Side-chain replacements in a minibinder against a Frankiaceae family 2 glycosyl transferase

The target is a family 2 glycosyl transferase from Frankiaceae.

Target sequence: MTEHTVKPERYPATHPTSEAADGPPTHGGPAQTVRPRAAEPGPPAAAGRDQPLVSVVMPCLNERDSVGRCVRAAHAGLAAAGLPGEVVVADNGSTDDSPRVAAQAGAWVVREPRRGYGNAYLTGFAAARGHYLVMGDSDCSYDFGELPRLLDPLRAGGADYVLGSRFAGDIRPGAMPWTHRRIGNPVLTRMLNHLFGLRTTDAHSGMRAFTRAAYERMAPRQGGMELASELVVAAAASGLRVREVPITYHPRAGTSKLHSLRDAARHVRFMVGYAARLQRRDAACLHAGKLSGSASVN

Starting binder sequence: MARRRRDDDDDDEDYEEFYEFLREVLEEYLKLRRRARDDGDSDGGREILRKMRALLREIMAKYREYFGDRGRERLERFLRRLDS

The predicted pose of the binder on its target:
């Protein structure tokens, strides 16, 4: 059964667009601008008229049994919220027909042959055109009917980055192994809060949203699972307004996801390294004799 | 109340996963401590070390809570590395 003729909805041509801020923000040091290579051209873009408001980005690796449903759920969530949007699936080298299933469900599929959670997201973000970027999984563990919870604070201008918290929300029975729920996730969250001065309840949730401007300020580049840590700590280090909202977390569709404690170790290594770099940067600023007395540009 | 209701096969797998997590955090702490010793003390370096030590103690308390005396010799070797 194939549905090759169904096309996703497009952003209306008359949507008012704010004037584009053309200049990238000035960075104080050399920027690493290594962008993931786009595997395929995306859909034709009409300048400013077909640009979606929201891009939901999903990494995908051998998720044929769930990715179609997740893509349709994301489109349905956008439509129910009255939000023009697109769904971008970043295929991380699937050997099943996940890419075909995602495309038939209405996703823009891009290929990222370098295996890695972060590599897939970085390629997906590079293809995304929306003013707001949303992260989600292709295993149906997150509820895309809850998109307004993440997007409303961004659209109201009260946040730059919104983290969906499973721990502040609802973890359905069977959705999270008890060792991750009682030990792994709380320890990682406490570590992140302690090292970076945050007060989140679920630092490594896979359901998040941020503005494109925030994404550009964070300038993430981690290719592995540590991208999840990189985003939130870079948001904090860049002075972005981070908000947290409760979300619902469901048992994944299909076979169980392998969230080994090796992934936790990658997060630990990343956070320690990042904290050390921030301390050296702050010490260099104080040594140069320049005191920051300026009001925050927020 | 029902925080420790597991059969033995699940406990063995959980124990090994948790031990590997603990070991990885310790290795990062030891790397940072060696660098701080080699480069001399700094206020920022001491603060990070203090935070990491507090985190390791918290992880170990959870280890004892969930696994009791399982792996006591490994934990004692771990503590010697942390405290030296």

All structures and outcomes described here are computed predictions for the binding interface, not measurements.

Design 1 introduces Lys51His+Tyr66Asp and is predicted to bind more weakly than the incumbent, the best design so far, which here is the starting binder. In the incumbent's second helix, Lys51 hydrogen-bonds to the backbone of target His194 and rests against that residue and Leu195, while Tyr66 lies against target Trp178, Arg182 and Ile183. The variant has no reliable pose, so its contacts are unknown. A short, charged aspartate is probably a poor substitute for an aromatic ring beside tryptophan and isoleucine, but the two replacements cannot be separated.

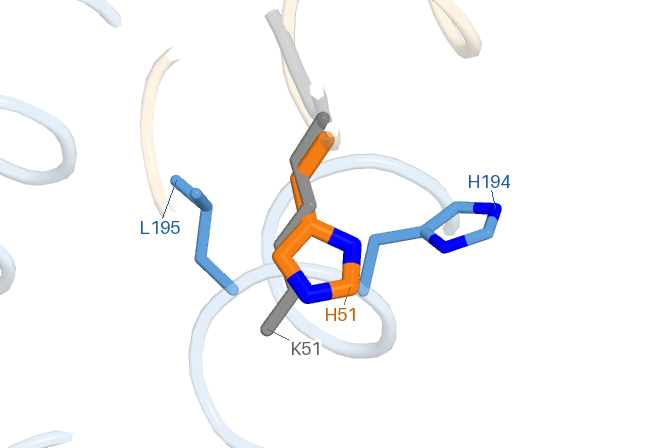
Lys51His beside target His194 and Leu195, with the old side chain in gray, the new one in orange and target residues in blue. These views use one predicted model apiece and draw its polar contacts as dashes; the discussion ignores those that don't recur across predictions.

For design 2, Ile48Asn+Lys51Arg+Leu55Phe, the computed change in binding is a decrease. All three positions lie along the second helix, where binder Ile48 meets target Ala275, Ala276 and Gln279, and binder Leu55 meets target Met191. The new complex cannot be modelled with confidence. Asparagine puts a polar amide on a largely nonpolar patch, and arginine and phenylalanine add bulk, any of which could disturb the fit.

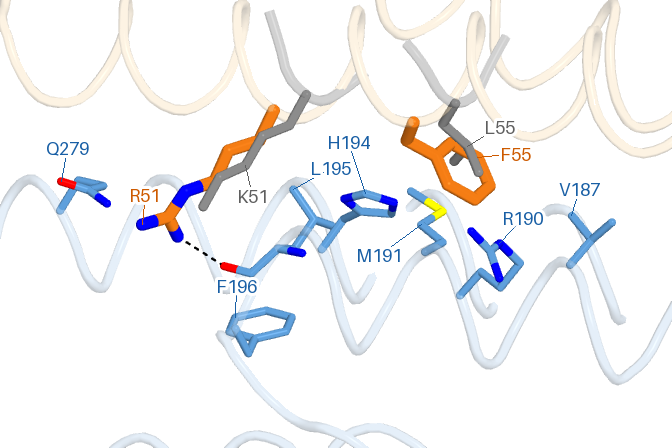
Leu55Phe and Lys51Arg, with nearby target residues including Met191, His194 and Leu195.

Design 3, Phe21Met, seems to hurt predicted binding. Phe21, in the binder's first helix, sits against target Val187, Leu261 and Ala264, and with methionine there the binder has no dependable placement. Since this is the only replacement and both residues are hydrophobic, the site appears to need more than nonpolar character, perhaps the broad, rigid face of a ring.

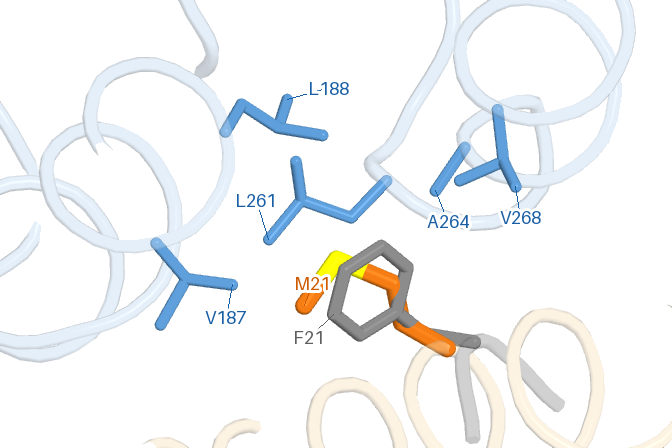
Phe21Met among target residues including Val187, Leu261 and Ala264.

The likely effect of Asp14Ser+Val25Arg+Glu58Met, design 4, is that predicted binding weakens. In the incumbent, Asp14 and Val25 of the first helix touch target Thr179 and Val268 respectively, and Glu58 of the second forms a salt bridge with target Arg190. The variant's pose is too uncertain to yield contacts. Methionine cannot keep the salt bridge, and arginine brings a long, charged side chain to a hydrophobic contact. Both are plausible costs, though neither is tested alone.

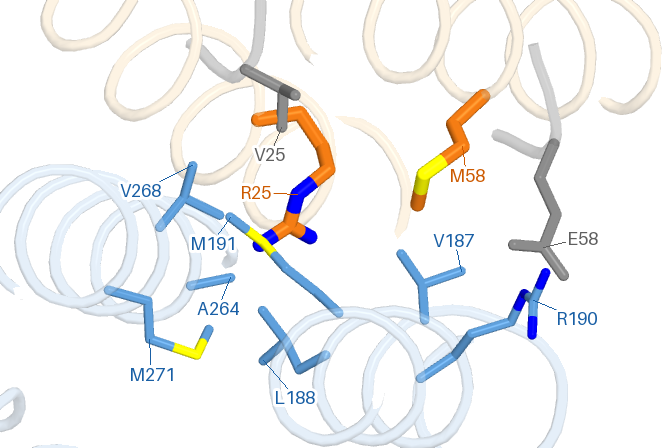
Glu58Met and Val25Arg laid onto the incumbent's pose, near target residues including Arg190 and Val268.

With Phe18Val, design 5 is expected to bind the target better. Phe18, in the binder's first helix, contacts target Ile183, and valine keeps that contact while adding target Thr179. A compact, branched side chain may let the helix settle against this surface more comfortably than the ring does. Design 5 becomes the incumbent.

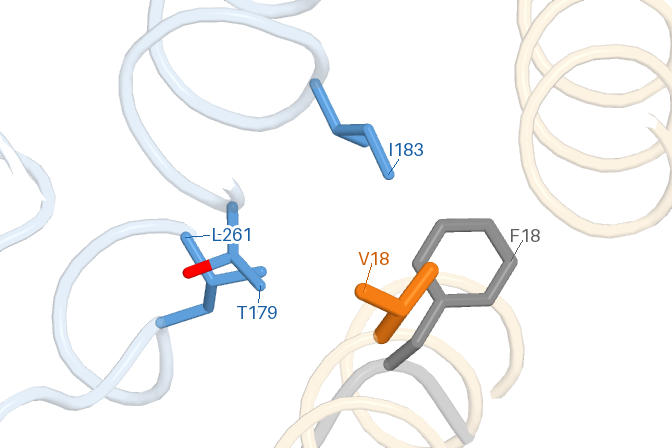
Phe18Val beside target Thr179, Ile183 and Leu261.

Predicted binding after Lys51Ala+Met52Thr, design 6, is far better than that of the incumbent. Binder Ala51 gives up the lysine's hydrogen bond to target His194 but stays against Leu195. Binder Thr52 only grazes target Met191 and Val272, which the methionine contacted firmly. The gains appear elsewhere, as binder Phe21 reaches target Ala265, binder Ile48 reaches target Val272, and binder Leu55 reaches target Val268. This suggests that shortening the two long side chains allows closer packing overall, although the share of each is unknown. Both replacements are carried forward.

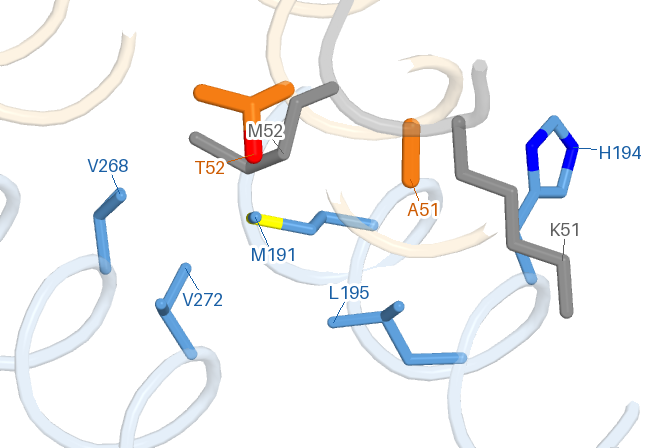
Lys51Ala and Met52Thr facing target Met191, His194, Leu195, Val268 and Val272.

Design 7 introduces Glu24Ala+Val25Met+Glu58Pro and is predicted to bind far more weakly than the incumbent. Binder Glu24 had touched target Ala265 and formed a salt bridge with Arg269, binder Val25 had rested on target Val268, and binder Glu58 had paired with target Arg190. No trustworthy pose emerges for the variant. Removing both glutamates leaves those arginines without these partners, proline tends to break a helix, and methionine may be too long for position 25. The loss cannot be assigned among them.

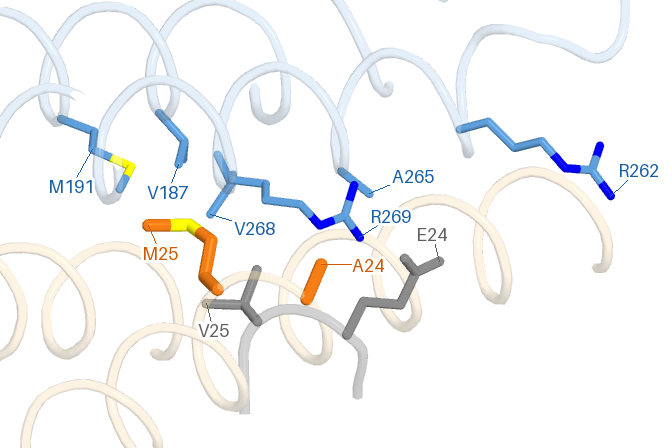
Glu24Ala and Val25Met near target residues including Ala265, Val268 and Arg269.

For design 8, Glu28Gln+Glu47Asn+Leu55Ala, the computed change in binding is an increase. Gln28, in the binder's first helix, keeps the glutamate's contact with target Arg269, and Asn47, in the second, only brushes target His194 and Leu195. Binder Leu55 had pressed on target Val187, Met191 and Val268, whereas alanine just grazes the first two. Elsewhere, binder Phe21 gains target Ile183 and binder Ser42 gains a hydrogen bond to target Gln279, while binder Lys62 loses target Val187. Less bulk on the second helix may again ease the fit, but no single replacement can be credited. Design 8 becomes the incumbent.

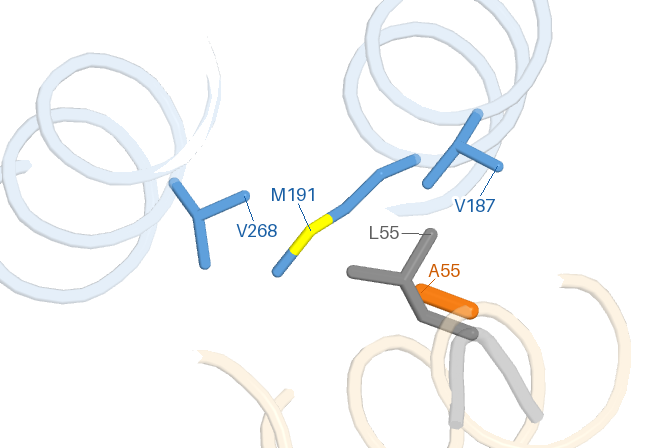
Leu55Ala facing target Val187, Met191 and Val268.

Design 9, Glu27Arg+Gly44Tyr+Tyr66Glu, seems to hurt predicted binding. Binder position 27 has no stable contact with either residue. At the start of the second helix, Tyr44 lies against target Ala275, Leu278 and Gln279, where glycine only skimmed Gln279. Binder Glu66 keeps target Trp178 and forms a salt bridge with Arg182, but loses the tyrosine's packing against Arg182 and Ile183. Contacts are also gained elsewhere, so the decline is not obvious from the interface. One reading, consistent with design 1, is that an acid does not make up for the ring at position 66. Design 8 remains the incumbent.

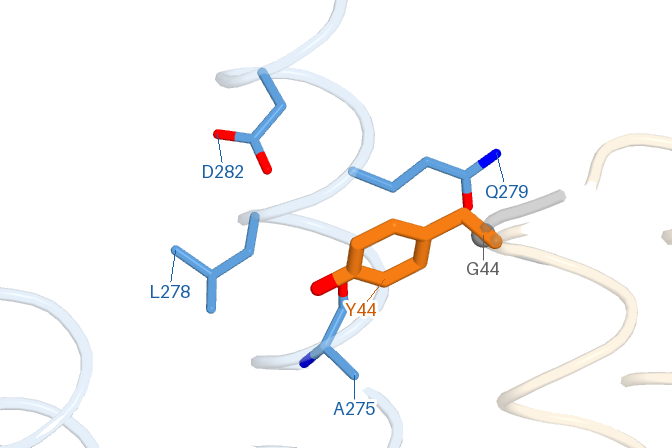
Gly44Tyr beside target Ala275, Leu278, Gln279 and Asp282.

The likely effect of Lys62Pro, design 10, is that predicted binding becomes much weaker. Lys62, in the binder's second helix, hydrogen-bonds to the backbone of target Arg182 and lies against Ile183, whereas proline holds no lasting contact. The pose shifts, and although the first helix gains some contacts, binder Ser42 loses target Gln279 and binder Ile48 loses target Ala275 and Ala276. Proline both removes the lysine's interactions and lacks the backbone NH that a helix needs, so the cost may combine a lost anchor with a distorted helix.

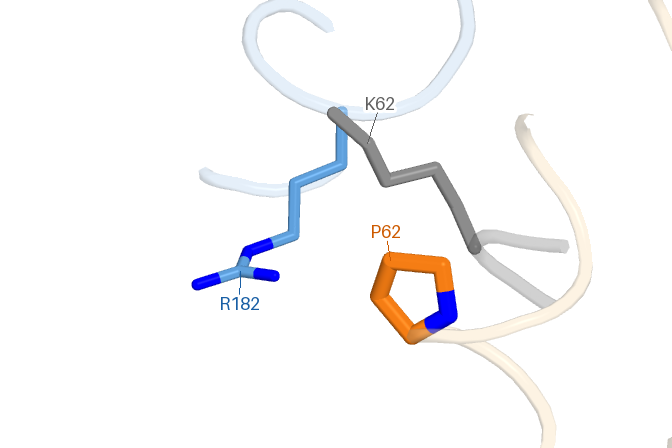
Lys62Pro near target Arg182, with the incumbent laid onto the new pose.

With Ala2Pro+Lys62Pro+Arg77Asp, design 11 is expected to bind the target much worse. Binder positions 2, in the N-terminal loop, and 77, in the third helix, make no persistent target contact before or after. Pro62 again loses the lysine's contacts and the binder moves, separating its Ile48, Ala51 and Glu58 from target Ala276, Leu195 and Val187 respectively. Given design 10, Lys62Pro is sufficient to explain the result.

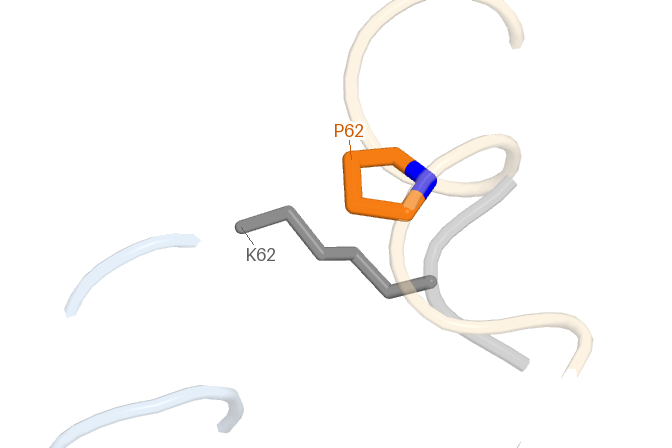
Lys62Pro with the incumbent laid onto the new pose, where no target residue is close enough to be drawn.

Predicted binding after Gly44Tyr+Glu76Arg, design 12, is about on par with that of the incumbent. Binder Tyr44 turns a glancing contact with target Gln279 into a firm one, and binder Thr52 now rests on target Met191. Position 76, in the binder's third helix, has no regular target contact with either residue. Tyrosine thus appears tolerated at position 44 without evident benefit, which makes it a less likely cause of the decline in design 9. Neither replacement is kept.

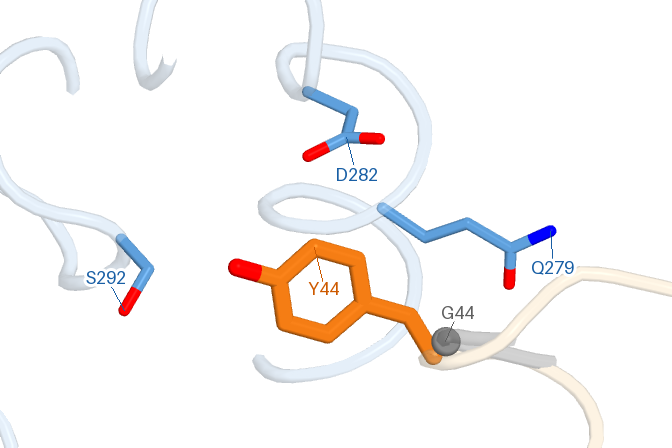
Gly44Tyr beside target Gln279, Asp282 and Ser292.

Design 13 introduces Gly44Tyr+Thr52Leu+Lys62Pro and is predicted to bind far more weakly than the incumbent. Binder Tyr44 again meets target Gln279, but Leu52 loses even the threonine's light touch on target Met191 and Val272, and Pro62 loses target Arg182 and Ile183. In the displaced pose, binder Ile48 leaves target Ala275 and Ala276, and binder Ala51 leaves target Leu195. The proline probably dominates, so little can be concluded about leucine at position 52.

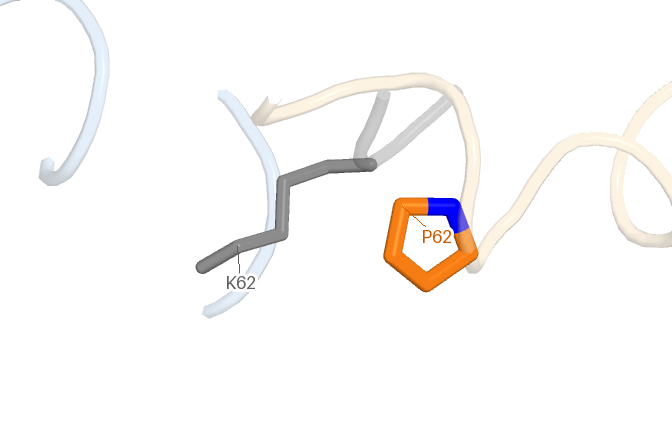
Lys62Pro in the three-replacement variant, with the incumbent laid onto the new pose and no target residue near enough to show.

For design 14, Gly45Gln, the computed change in binding is a large decrease. Gly45, early in the binder's second helix, hydrogen-bonds through its backbone to target Gln279, and glutamine in its place keeps no consistent contact. The binder shifts, its Gln28 gaining target Val268 and Val272, while its Ser42 loses target Gln279 and its Ile48 loses target Ala275 and Ala276. The close backbone approach seems to leave no room for a side chain of this size.

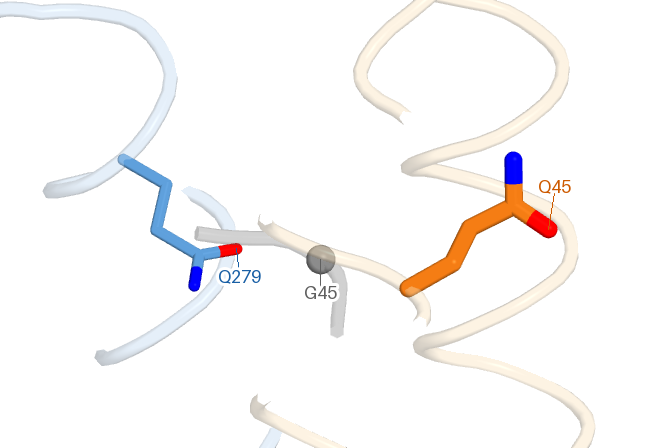
Gly45Gln beside target Gln279.

The best design overall is design 8, which carries Phe18Val+Glu28Gln+Glu47Asn+Lys51Ala+Met52Thr+Leu55Ala. It has a confidently modelled interface and is predicted to bind far better than the starting binder.

Final binder sequence: MARRRRDDDDDDEDYEEVYEFLREVLEQYLKLRRRARDDGDSDGGRNILRATRAALREIMAKYREYFGDRGRERLERFLRRLDS

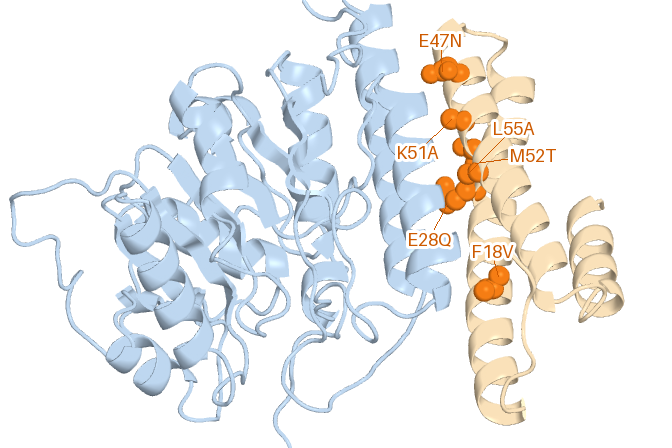
The final complex, with the target in pale blue, the binder in pale orange and the side chains that differ from the start as orange spheres.

The predictions favor a binder that lays two helices closely against the target's largely nonpolar helical face. On the first helix, they favor phenylalanine at position 21, against target Ile183, Val187, Leu261, Ala264 and Ala265, and a compact valine at 18. On the second, they favor small residues at 51, 52 and 55, facing target Met191 and Leu195, although these were only tested in combinations. Glycine at binder position 45 and lysine at 62 appear to secure the ends of this helix through hydrogen bonds to target Gln279 and the backbone of target Arg182.

With less direct support, the predictions also favor keeping binder Val25 against target Val268, binder Ile48 against target Val272, Ala275 and Ala276, binder Tyr66 against target Trp178 and Ile183, and binder Glu24 and Glu58 paired with target Arg269 and Arg190. They disfavor proline within the second helix, methionine at 21, glutamine at 45 and probably an acid at 66, and show no benefit from added bulk at 44.